# Shaping a nanobody against a SnoaL 3 domain protein

The target is a protein from a Pseudomonadota bacterium with a SnoaL 3 domain, a member of the NTF 2 superfamily.

Target sequence: MRITTLILTAALSQSLLAAAPSSPEKQVSEVLDSFHKSASQAQLEPYFSHFAKDGVFIGTDVTERWTVEEFRAYVAPHFSKGKGWTYIPKDRHIAFNSNSTVAWFDENLENPKYGTARGTGVLNLQNSEWKISQYHLAFPIPNDLAGSFTDIIKSFEAKTKSLPKASR

The binder is a nanobody of 117 residues, starting from this sequence: DVQLVESGGGVVQPGGSLRLSCVASGYSVKSYDYGWYRQAPGKEREKVAHISVRGVTNYADSAKGRFTISRDESKNTVYLQMNSLRPEDTAAYYCRAFTILVPDDYWGQGTLVTVSS

Predicted starting complex, target first:
């Protein structure tokens, strides 16, 4: 009698426990995973839904600091033709301010073409949703190769020089 | 999926001008960085000019002040205006479309520029 009632309550409790809200760390991880997944699937609106309105994306080139508006204009033509990109998170660390309203993170990423990359950035809790305020993508240089890479980069930059932009 | 077709090469005397065109297909010319590169016989391929997705231009020292890279979204074309041409500008000229985030890197077939008396 009480065992039968407990089994029914336990089944409902298991359903309710399966729907229990996750921790802030798990929530931020899920946003970052969804961010990368939507890029790999070329899903424009899901991808940009992860950004705060005033967010920025910082690419691997020093000239690449995009507002969300600028980044959407760049991304949209590629995603519209099914052309996304794949960065697989391998190792992620997330930290929070004292009241868990701001998160910052770093993650190692694996890209099929370029190998190891690193993502870093900041999320803010907005209307009970975590939004990306900054994502910075970089290619880390191993210390053993830093001298060679910086020599190559310096030589490249000496052969190519920017003309001042004439725009006002 | 980007295809690049260069044209506008030819034979010109020193001090002359040529305008190279790179017609892109598949994407707007504002969706990629574009570069012009050249390779003279027996020499390594070298960058001549570059225009970024954001419209920032850069030039090799050998081209600065004489060459201008530009793009025309309506014709989906990238240009290299070459003025005050010299014999050392003789090379095959190649258009490149690339972007790192979308890991794309495309080259045209090239157009030959000969500067001689």
């Amino acid at each position: 009698m009480r065992i039968t009632t407990l089994i029914l309550t336990a089944a409902l409790s298991q359903s309710l426990l399966a729907a229990a809200p996750s921790s802030p760390e798990k929530q931020v991880s899920e946003v970052l995973d969804s961010f990368h997944k939507s890029a790999s699937q070329a899903q424009l609106e899901p991808y940009f839904s992860h950004f705060a309105k005033d967010g920025v994306f910082i690419g691997t080139d020093v000239t690449e600091r995009w507002t969300v508006e600028e980044f959407r204009a760049y991304v949209a033509p590629h995603f519209s033709k099914g052309k996304g990109w794949t960065y697989i998170p391998k190792d992620r660390h997330i930290a929070f301010n004292s009241n868990s309203t701001v998160a910052w993170f770093d993650e190692n990423l694996e890209n099929p073409k370029y190998g190891t990359a690193r993502g870093t950035g900041v999320l803010n809790l907005q209307n009970s949703e975590w939004k990306i305020s900054q994502y910075h993508l970089a290619f880390p240089i191993p210390n053993d190769l830093a001298g060679s890479f910086t020599d190559i980069i310096k030589s490249f930059e000496a052969k190519t020089k920017s003309l001042p932009k004439a725009s006002r | 999926d980007v295809q690049l077709v260069e044209s506008g090469g030819g034979v010109v005397q020193p001090g002359g001008s040529l305008r190279l065109s790179c017609v892109a297909s598949g994407y707007s010319v504002k969706s990629y960085d574009y570069g012009w590169y050249r390779q003279a016989p027996g020499k390594e391929r070298e960058k001549v000019a570059h225009i970024s997705v954001r419209g920032v231009t850069n030039y090799a020292d050998s081209a600065k002040g004489r060459f201008t890279i530009s793009r025309d979204e309506s014709k989906n074309t990238v240009y290299l205006q070459m003025n005050s041409l010299r014999p050392e500008d003789t090379a095959a000229y190649y258009c490149r479309a690339f972007t790192i985030l979308v890991p794309d890197d495309y080259w045209g077939q090239g157009t030959l520029v000969t500067v001689s008396s």

Residues are numbered sequentially along each chain, not by an antibody convention. The site on the target includes a helical stretch carrying E70, Y74, P77, H78 and K81, along with K83 and the aromatic residues F57, F71, W85, Y114 and F139. In the starting design, the nanobody's CDR1 and CDR2 loops meet the helical stretch, while CDR3 reaches the aromatic residues. All structures and effects on binding described here are computed, not measured.

Variant 1. For Y27F, the model expects binding to fall. In the starting design, Y27 of CDR1 rests against the target's P77, H78 and K81. Phenylalanine keeps the ring and drops only the hydroxyl, yet the nanobody can no longer be placed reliably. The hydroxyl may suit these polar neighbours, though no hydrogen bond is seen that would explain the loss.

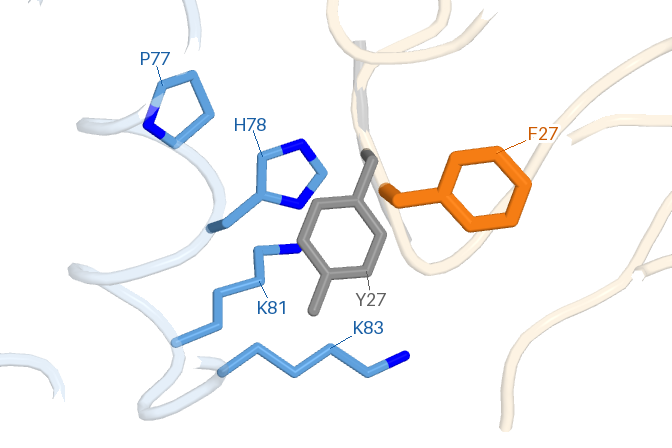
Y27F laid onto the earlier design's pose near P77, H78, K81 and K83, with the old side chain gray, the new one orange and target residues blue. In every panel, a dashed line is a polar contact in that particular model; a bond that most other predictions lack is treated as absent in the text.

Variant 2. With R54N/V102E, predicted binding weakens. R54 in CDR2 forms a salt bridge with the target's E70, and V102 in CDR3 lies against its H78 and W85. The variant has no dependable structure to inspect. Removing a charge pair and pushing a carboxylate toward tryptophan are both plausible costs, and the starting design stays.

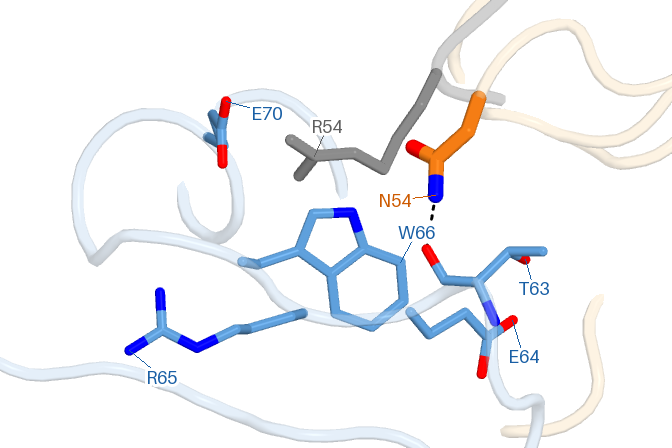
R54N beside the target's R65, W66 and E70.

Variant 3. Grafting S31D/R54K onto the starting design improves its predicted grip. In CDR1, D31 keeps the backbone hydrogen bond to the target's H78 and adds contact with P77. The binder's K54 preserves the salt bridge to E70, while also leaning on W66 and hydrogen bonding to the backbone of R65. Either substitution could account for the gain, and both are carried forward.

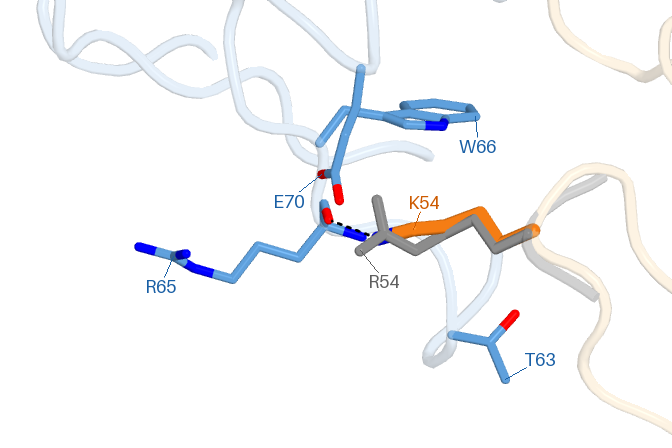
R54K with the target's T63, R65, W66 and E70.

Variant 4. For N58S, the model expects binding to hold. N58 in CDR2 touches the target's T160 and S162, hydrogen bonding to both the side chain and backbone of S162. The shorter serine keeps only T160, and the binder's Y59 loses contact with L163. These interactions seem to contribute little, and the substitution is not kept.

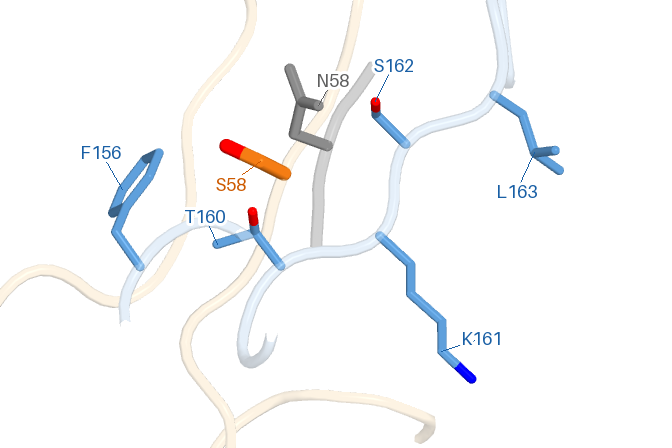
N58S near the target's T160, S162 and L163.

Variant 5. With N58T, modelled binding holds steady. Like serine, threonine touches the target's T160 and gives up the hydrogen bonds to S162. N58 stays, but both replacements suggest that a hydrogen bond can appear in a structure without adding much, perhaps because water serves as well.

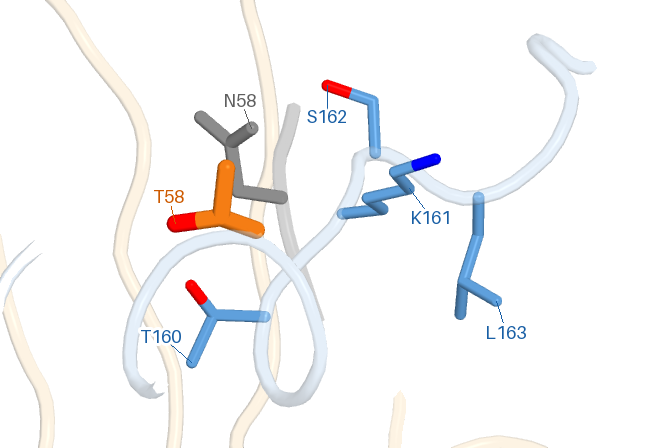
N58T beside the target's T160, K161, S162 and L163.

Variant 6. Adding Y32V/K54R/I100F to the best design so far greatly loosens its predicted grip. The substitutions remove a CDR1 ring that lies on the target's H78, restore arginine opposite E70, and enlarge a CDR3 side chain that meets Y114 and F139. No trustworthy binding arrangement emerges. Lost packing or crowding could be responsible, but the effects cannot be separated.

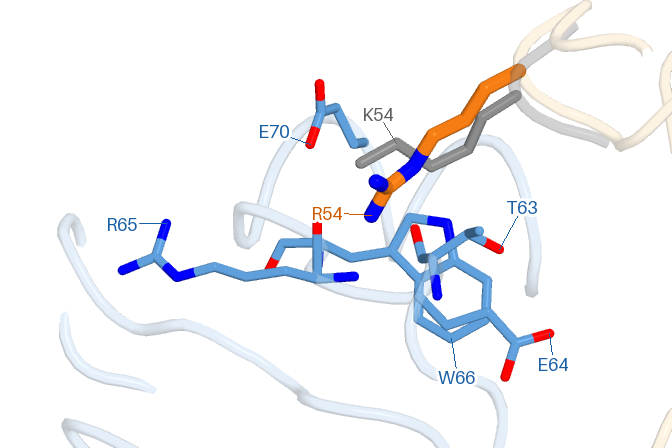
K54R laid onto the earlier design's pose, near the target's R65, W66 and E70.

Variant 7. For Y27T/I100W, the model expects binding to fall sharply. Threonine takes away the ring that meets the target's H78 and K81, while tryptophan puts a much larger group beside Y114 and F139. The nanobody's placement becomes uncertain. An aromatic residue at position 100 again accompanies a large loss, although position 27 is already known to be sensitive.

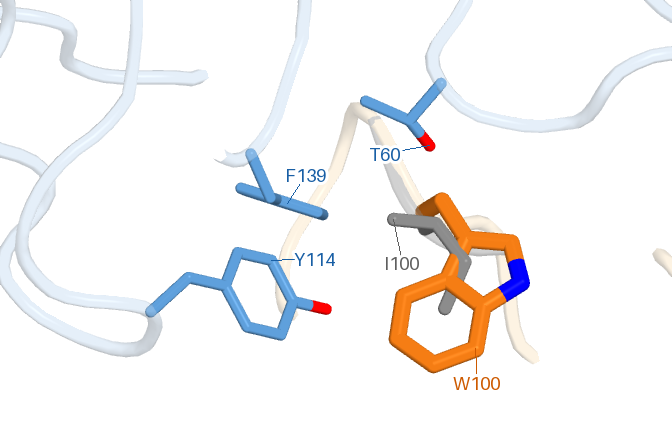
I100W with the target's T60, Y114 and F139.

Variant 8. With L101Y, predicted binding stays about level. L101 in CDR3 nestles among the target's F57, F71, Y74 and W85. Tyrosine trades F57 and F71 for E64, W66 and L137, and hydrogen bonds to E64 and the backbone of T60. Among other shifts, the binder's D61 gains a salt bridge to K159, and its K54 loses the bond to R65. Gains and losses appear to cancel, and leucine stays.

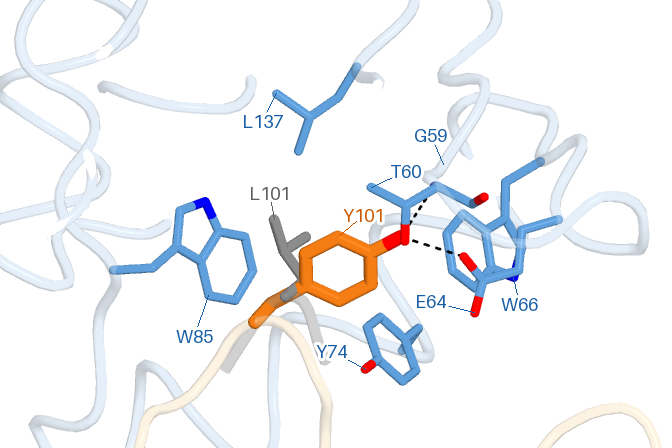
L101Y among the target's T60, E64, W66, Y74, W85 and L137.

Variant 9. Grafting N58D/T99N/L101Q onto the best design so far loosens its computed grip severely. Beforehand, N58 meets the target's T160 and S162, T99 touches Y74, and L101 sits in the aromatic cluster. Afterward, the model cannot settle on a complex. A polar amide among those rings is a reasonable suspect, but glutamine is not tested alone.

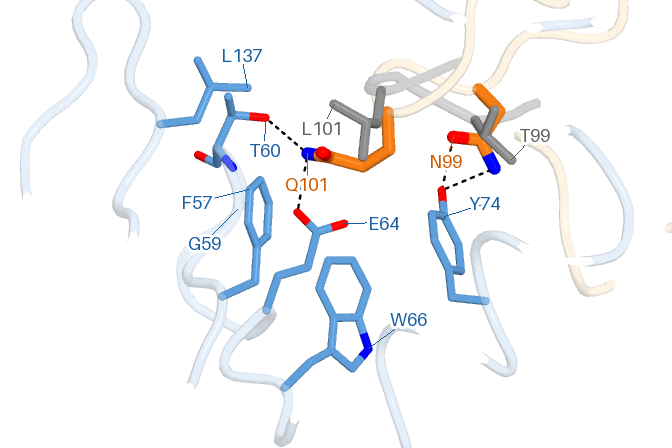
L101Q and T99N near the target's F57, W66, Y74 and L137.

Variant 10. With T57I/I100T/V102I, predicted binding improves. In CDR3, the larger I102 still lies on the target's H78 and W85, and the smaller T100 retains contact with Y114 and F139, including its backbone hydrogen bond to Y114. In CDR2, I57 loses a backbone hydrogen bond with L163 and only grazes T160 and K161. The binder's V56 gains contact with T63, while its L101 leaves Y74 and its P103 loses Y114 and a hydrogen bond to K113. These mixed changes single out no cause, and all three substitutions go forward.

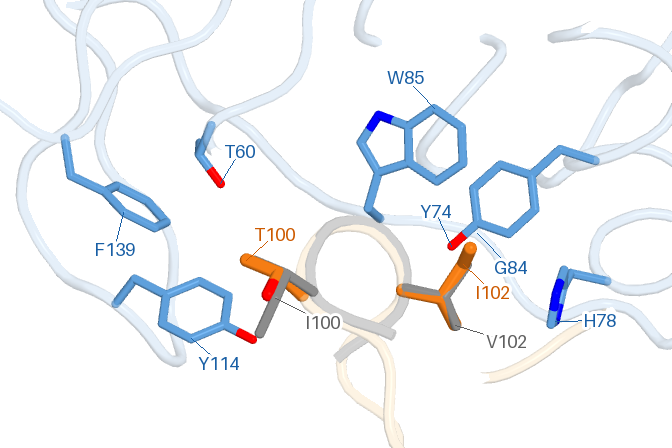
V102I and I100T with the target's H78, W85, Y114 and F139.

Variant 11. For Y27L/D31P/I102V, the model expects a steep drop in binding. All three positions touch the target's H78. Leucine removes an aromatic ring, proline constrains a backbone that hydrogen bonds to that histidine, and valine trims the side chain beside W85. With no reliable structure for the variant, disruption around H78 is only an inference.

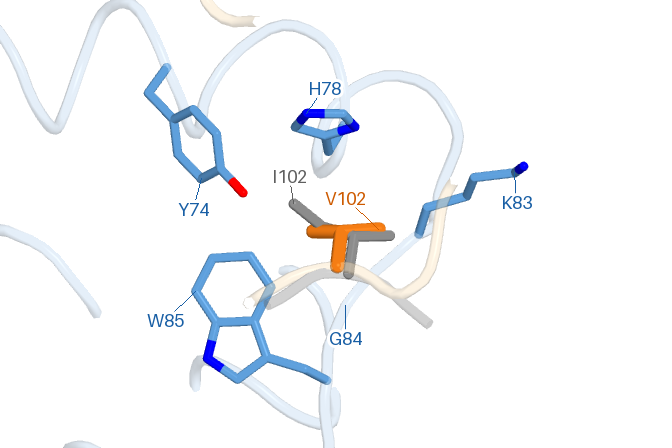
I102V near the target's Y74, H78 and W85.

Variant 12. Introducing D31N greatly loosens the nanobody's predicted grip. Asparagine touches the target's P77 and makes a backbone hydrogen bond to H78, just as aspartate does, so the contacts do not explain the result. The negative charge may matter at longer range, since this part of the target carries K81 and K83. D31 stays.

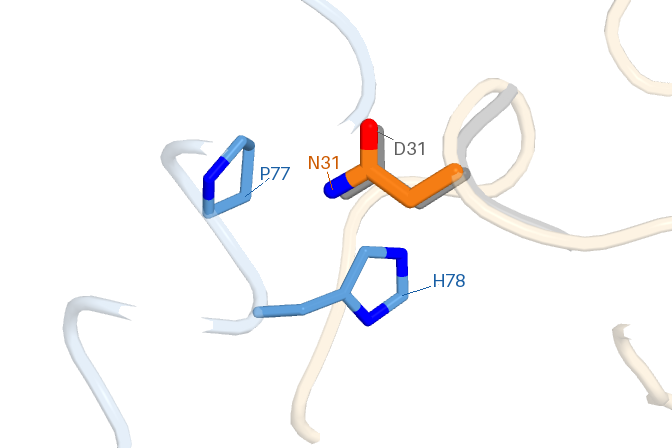
D31N beside the target's P77 and H78.

Variant 13. For V56Y, the model expects binding to hold. Tyrosine keeps this CDR2 position's contact with the target's T63 and also reaches K165. The binder's G55 and D61 gain backbone hydrogen bonds with A166 and K159, respectively, and its T99 touches Y74. The extra contacts bring no clear benefit, so the design keeps valine.

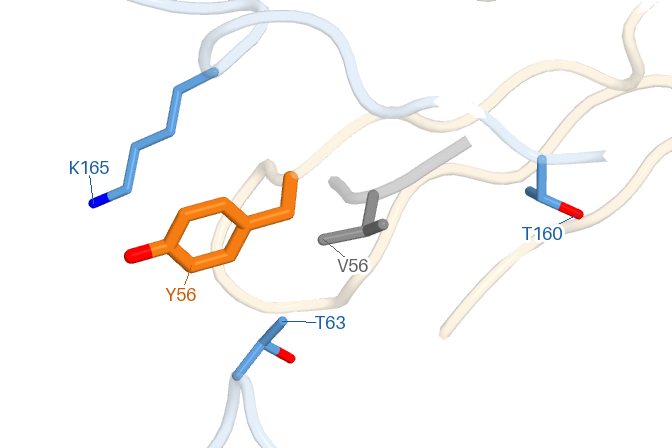
V56Y with the target's T63, T160 and K165.

Variant 14. With P103G, modelled binding improves. Proline in CDR3 rests against the target's K113, whereas glycine makes a backbone hydrogen bond to it. The binder's T99 also gains a hydrogen bond to Y74, and its framework residue K47 meets F156. Glycine allows backbone angles that proline forbids, which may let the loop settle more comfortably. This becomes the best design so far.

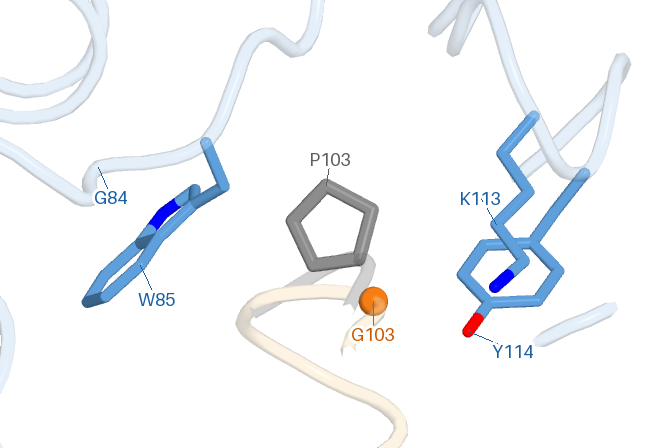
P103G near the target's G84, W85, K113 and Y114.

Variant 15. Grafting I57K/I102F/Y106T onto that design leaves its predicted grip about the same. F102 keeps isoleucine's contacts with the target's Y74, H78 and W85 and spreads onto V75, F79, K83 and G84. K57 merely brushes T160, where isoleucine has no lasting partner. Meanwhile, T106 gives up tyrosine's hydrogen bond to K83, T99 loses its bond to Y74, and L101 leaves F57. Broader packing may offset these losses, and none of the substitutions is kept.

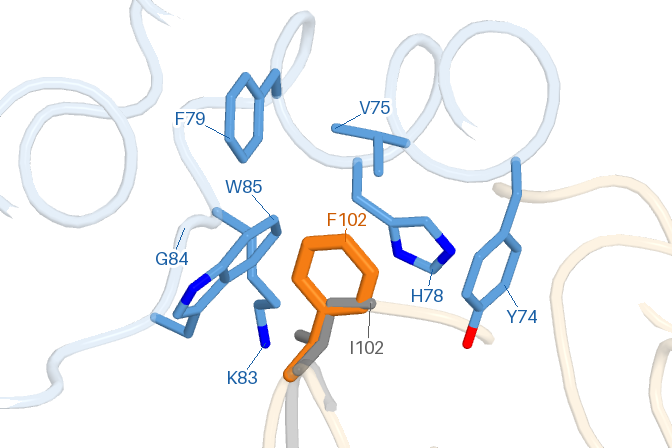
I102F among the target's Y74, V75, H78, F79 and W85.

Variant 16. For Y27E/L101F, the model expects binding to fall a long way. E27 leaves the target's H78 and forms salt bridges with K81 and K83. F101 keeps leucine's partners and adds Y74, L137 and a backbone hydrogen bond to Y87. However, the whole nanobody shifts: despite further new hydrogen bonds, its V56, T99 and T100 lose interactions with T63, Y74 and Y114, respectively. Attractive local contacts may come at the expense of the overall fit.

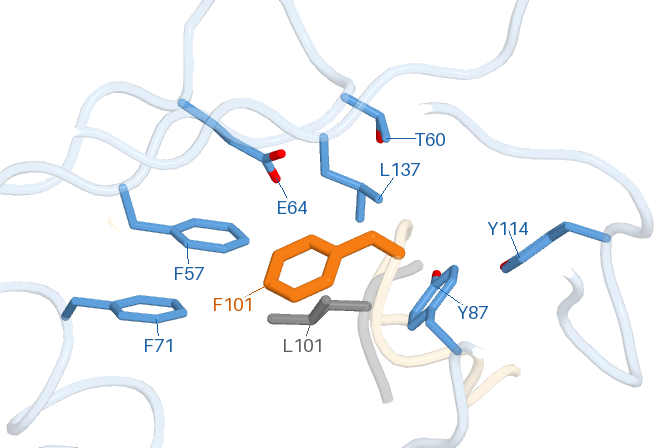
L101F with the target's F57, F71, Y87 and L137.

Variant 17. With V56Y, predicted binding improves, and the substitution is carried forward. Both valine and tyrosine touch only the target's T63, so the contacts offer no clear reason. The same substitution is neutral in variant 13, whose sequence differs from this one only in having proline at position 103. Its value therefore seems to depend on the rest of the binder.

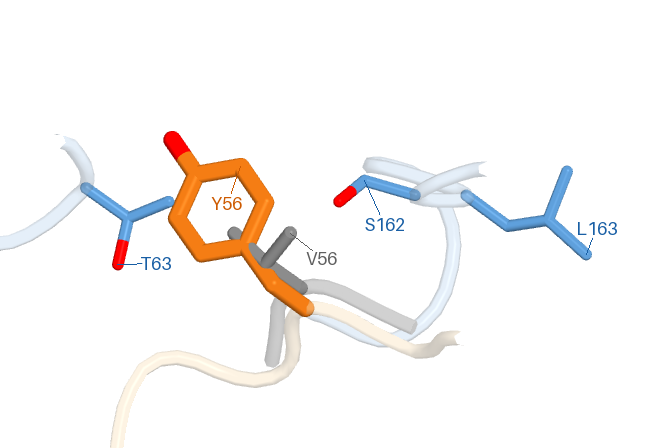
V56Y near the target's T63, S162 and L163.

Variant 18. Putting L101K into the best design so far drastically loosens its expected grip. Leucine is surrounded by the target's F57, F71 and W85, and with lysine the model finds no convincing complex. Burying a charge among these rings is probably costly, which fits the earlier tolerance of uncharged tyrosine. Leucine stays.

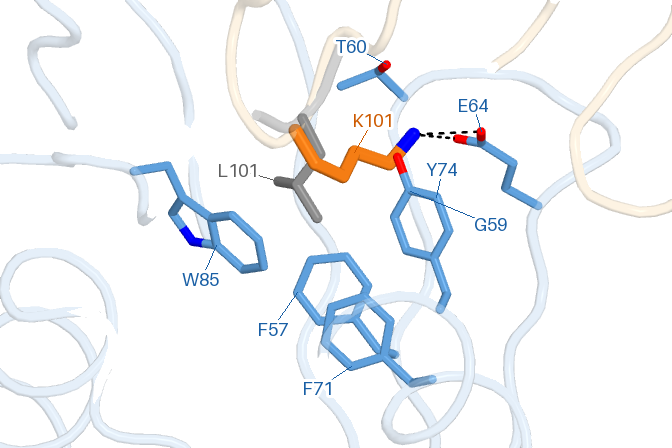
L101K among the target's F57, F71, Y74 and W85.

The best design overall is variant 17, which carries S31D/R54K/V56Y/T57I/I100T/V102I/P103G. It is predicted to bind far better than the starting nanobody, and its interface is modelled with confidence.

Final sequence: DVQLVESGGGVVQPGGSLRLSCVASGYSVKDYDYGWYRQAPGKEREKVAHISVKGYINYADSAKGRFTISRDESKNTVYLQMNSLRPEDTAAYYCRAFTTLIGDDYWGQGTLVTVSS

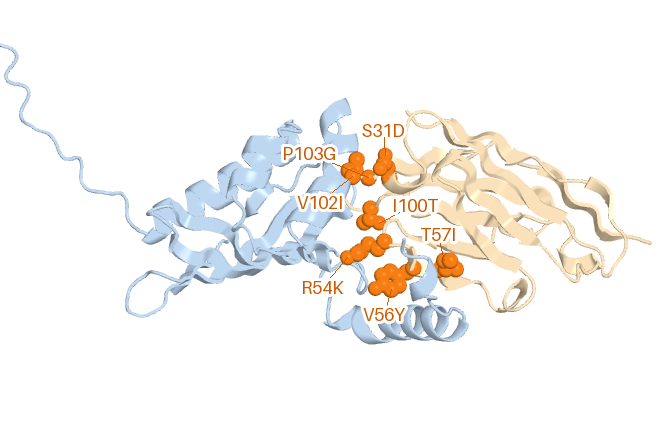
The final complex, with the target pale blue, the binder pale orange and side chains that differ from the start as orange spheres.

On this target, the predictions favor a CDR3 that brings hydrophobic side chains to the aromatic surface: L101 against F57, F71 and W85, and I102 against H78 and W85. Tyrosine is tolerated at 101. Around them, compact residues suit the loop, with T99 bonding to Y74, T100 beside Y114 and F139, and a flexible G103 offering its backbone to K113. The binder's D1, D104 and Y106 supply acidic or polar partners for K83.

In CDR1, the predictions favor tyrosine at 27 and aspartate at 31, gathered with Y32 around the target's H78. In CDR2, the preferred design has a positive K54 opposite E70 and, with G103 present, tyrosine at 56 against T63. Position 58 accepts several small polar residues with little effect.

The clearest things to avoid, each predicted to weaken binding on its own, are lysine at 101 and the seemingly mild Y27F and D31N. Large aromatics at 100, glutamine at 101 and glutamate at 102 also look unfavorable, though that evidence comes only from combined substitutions.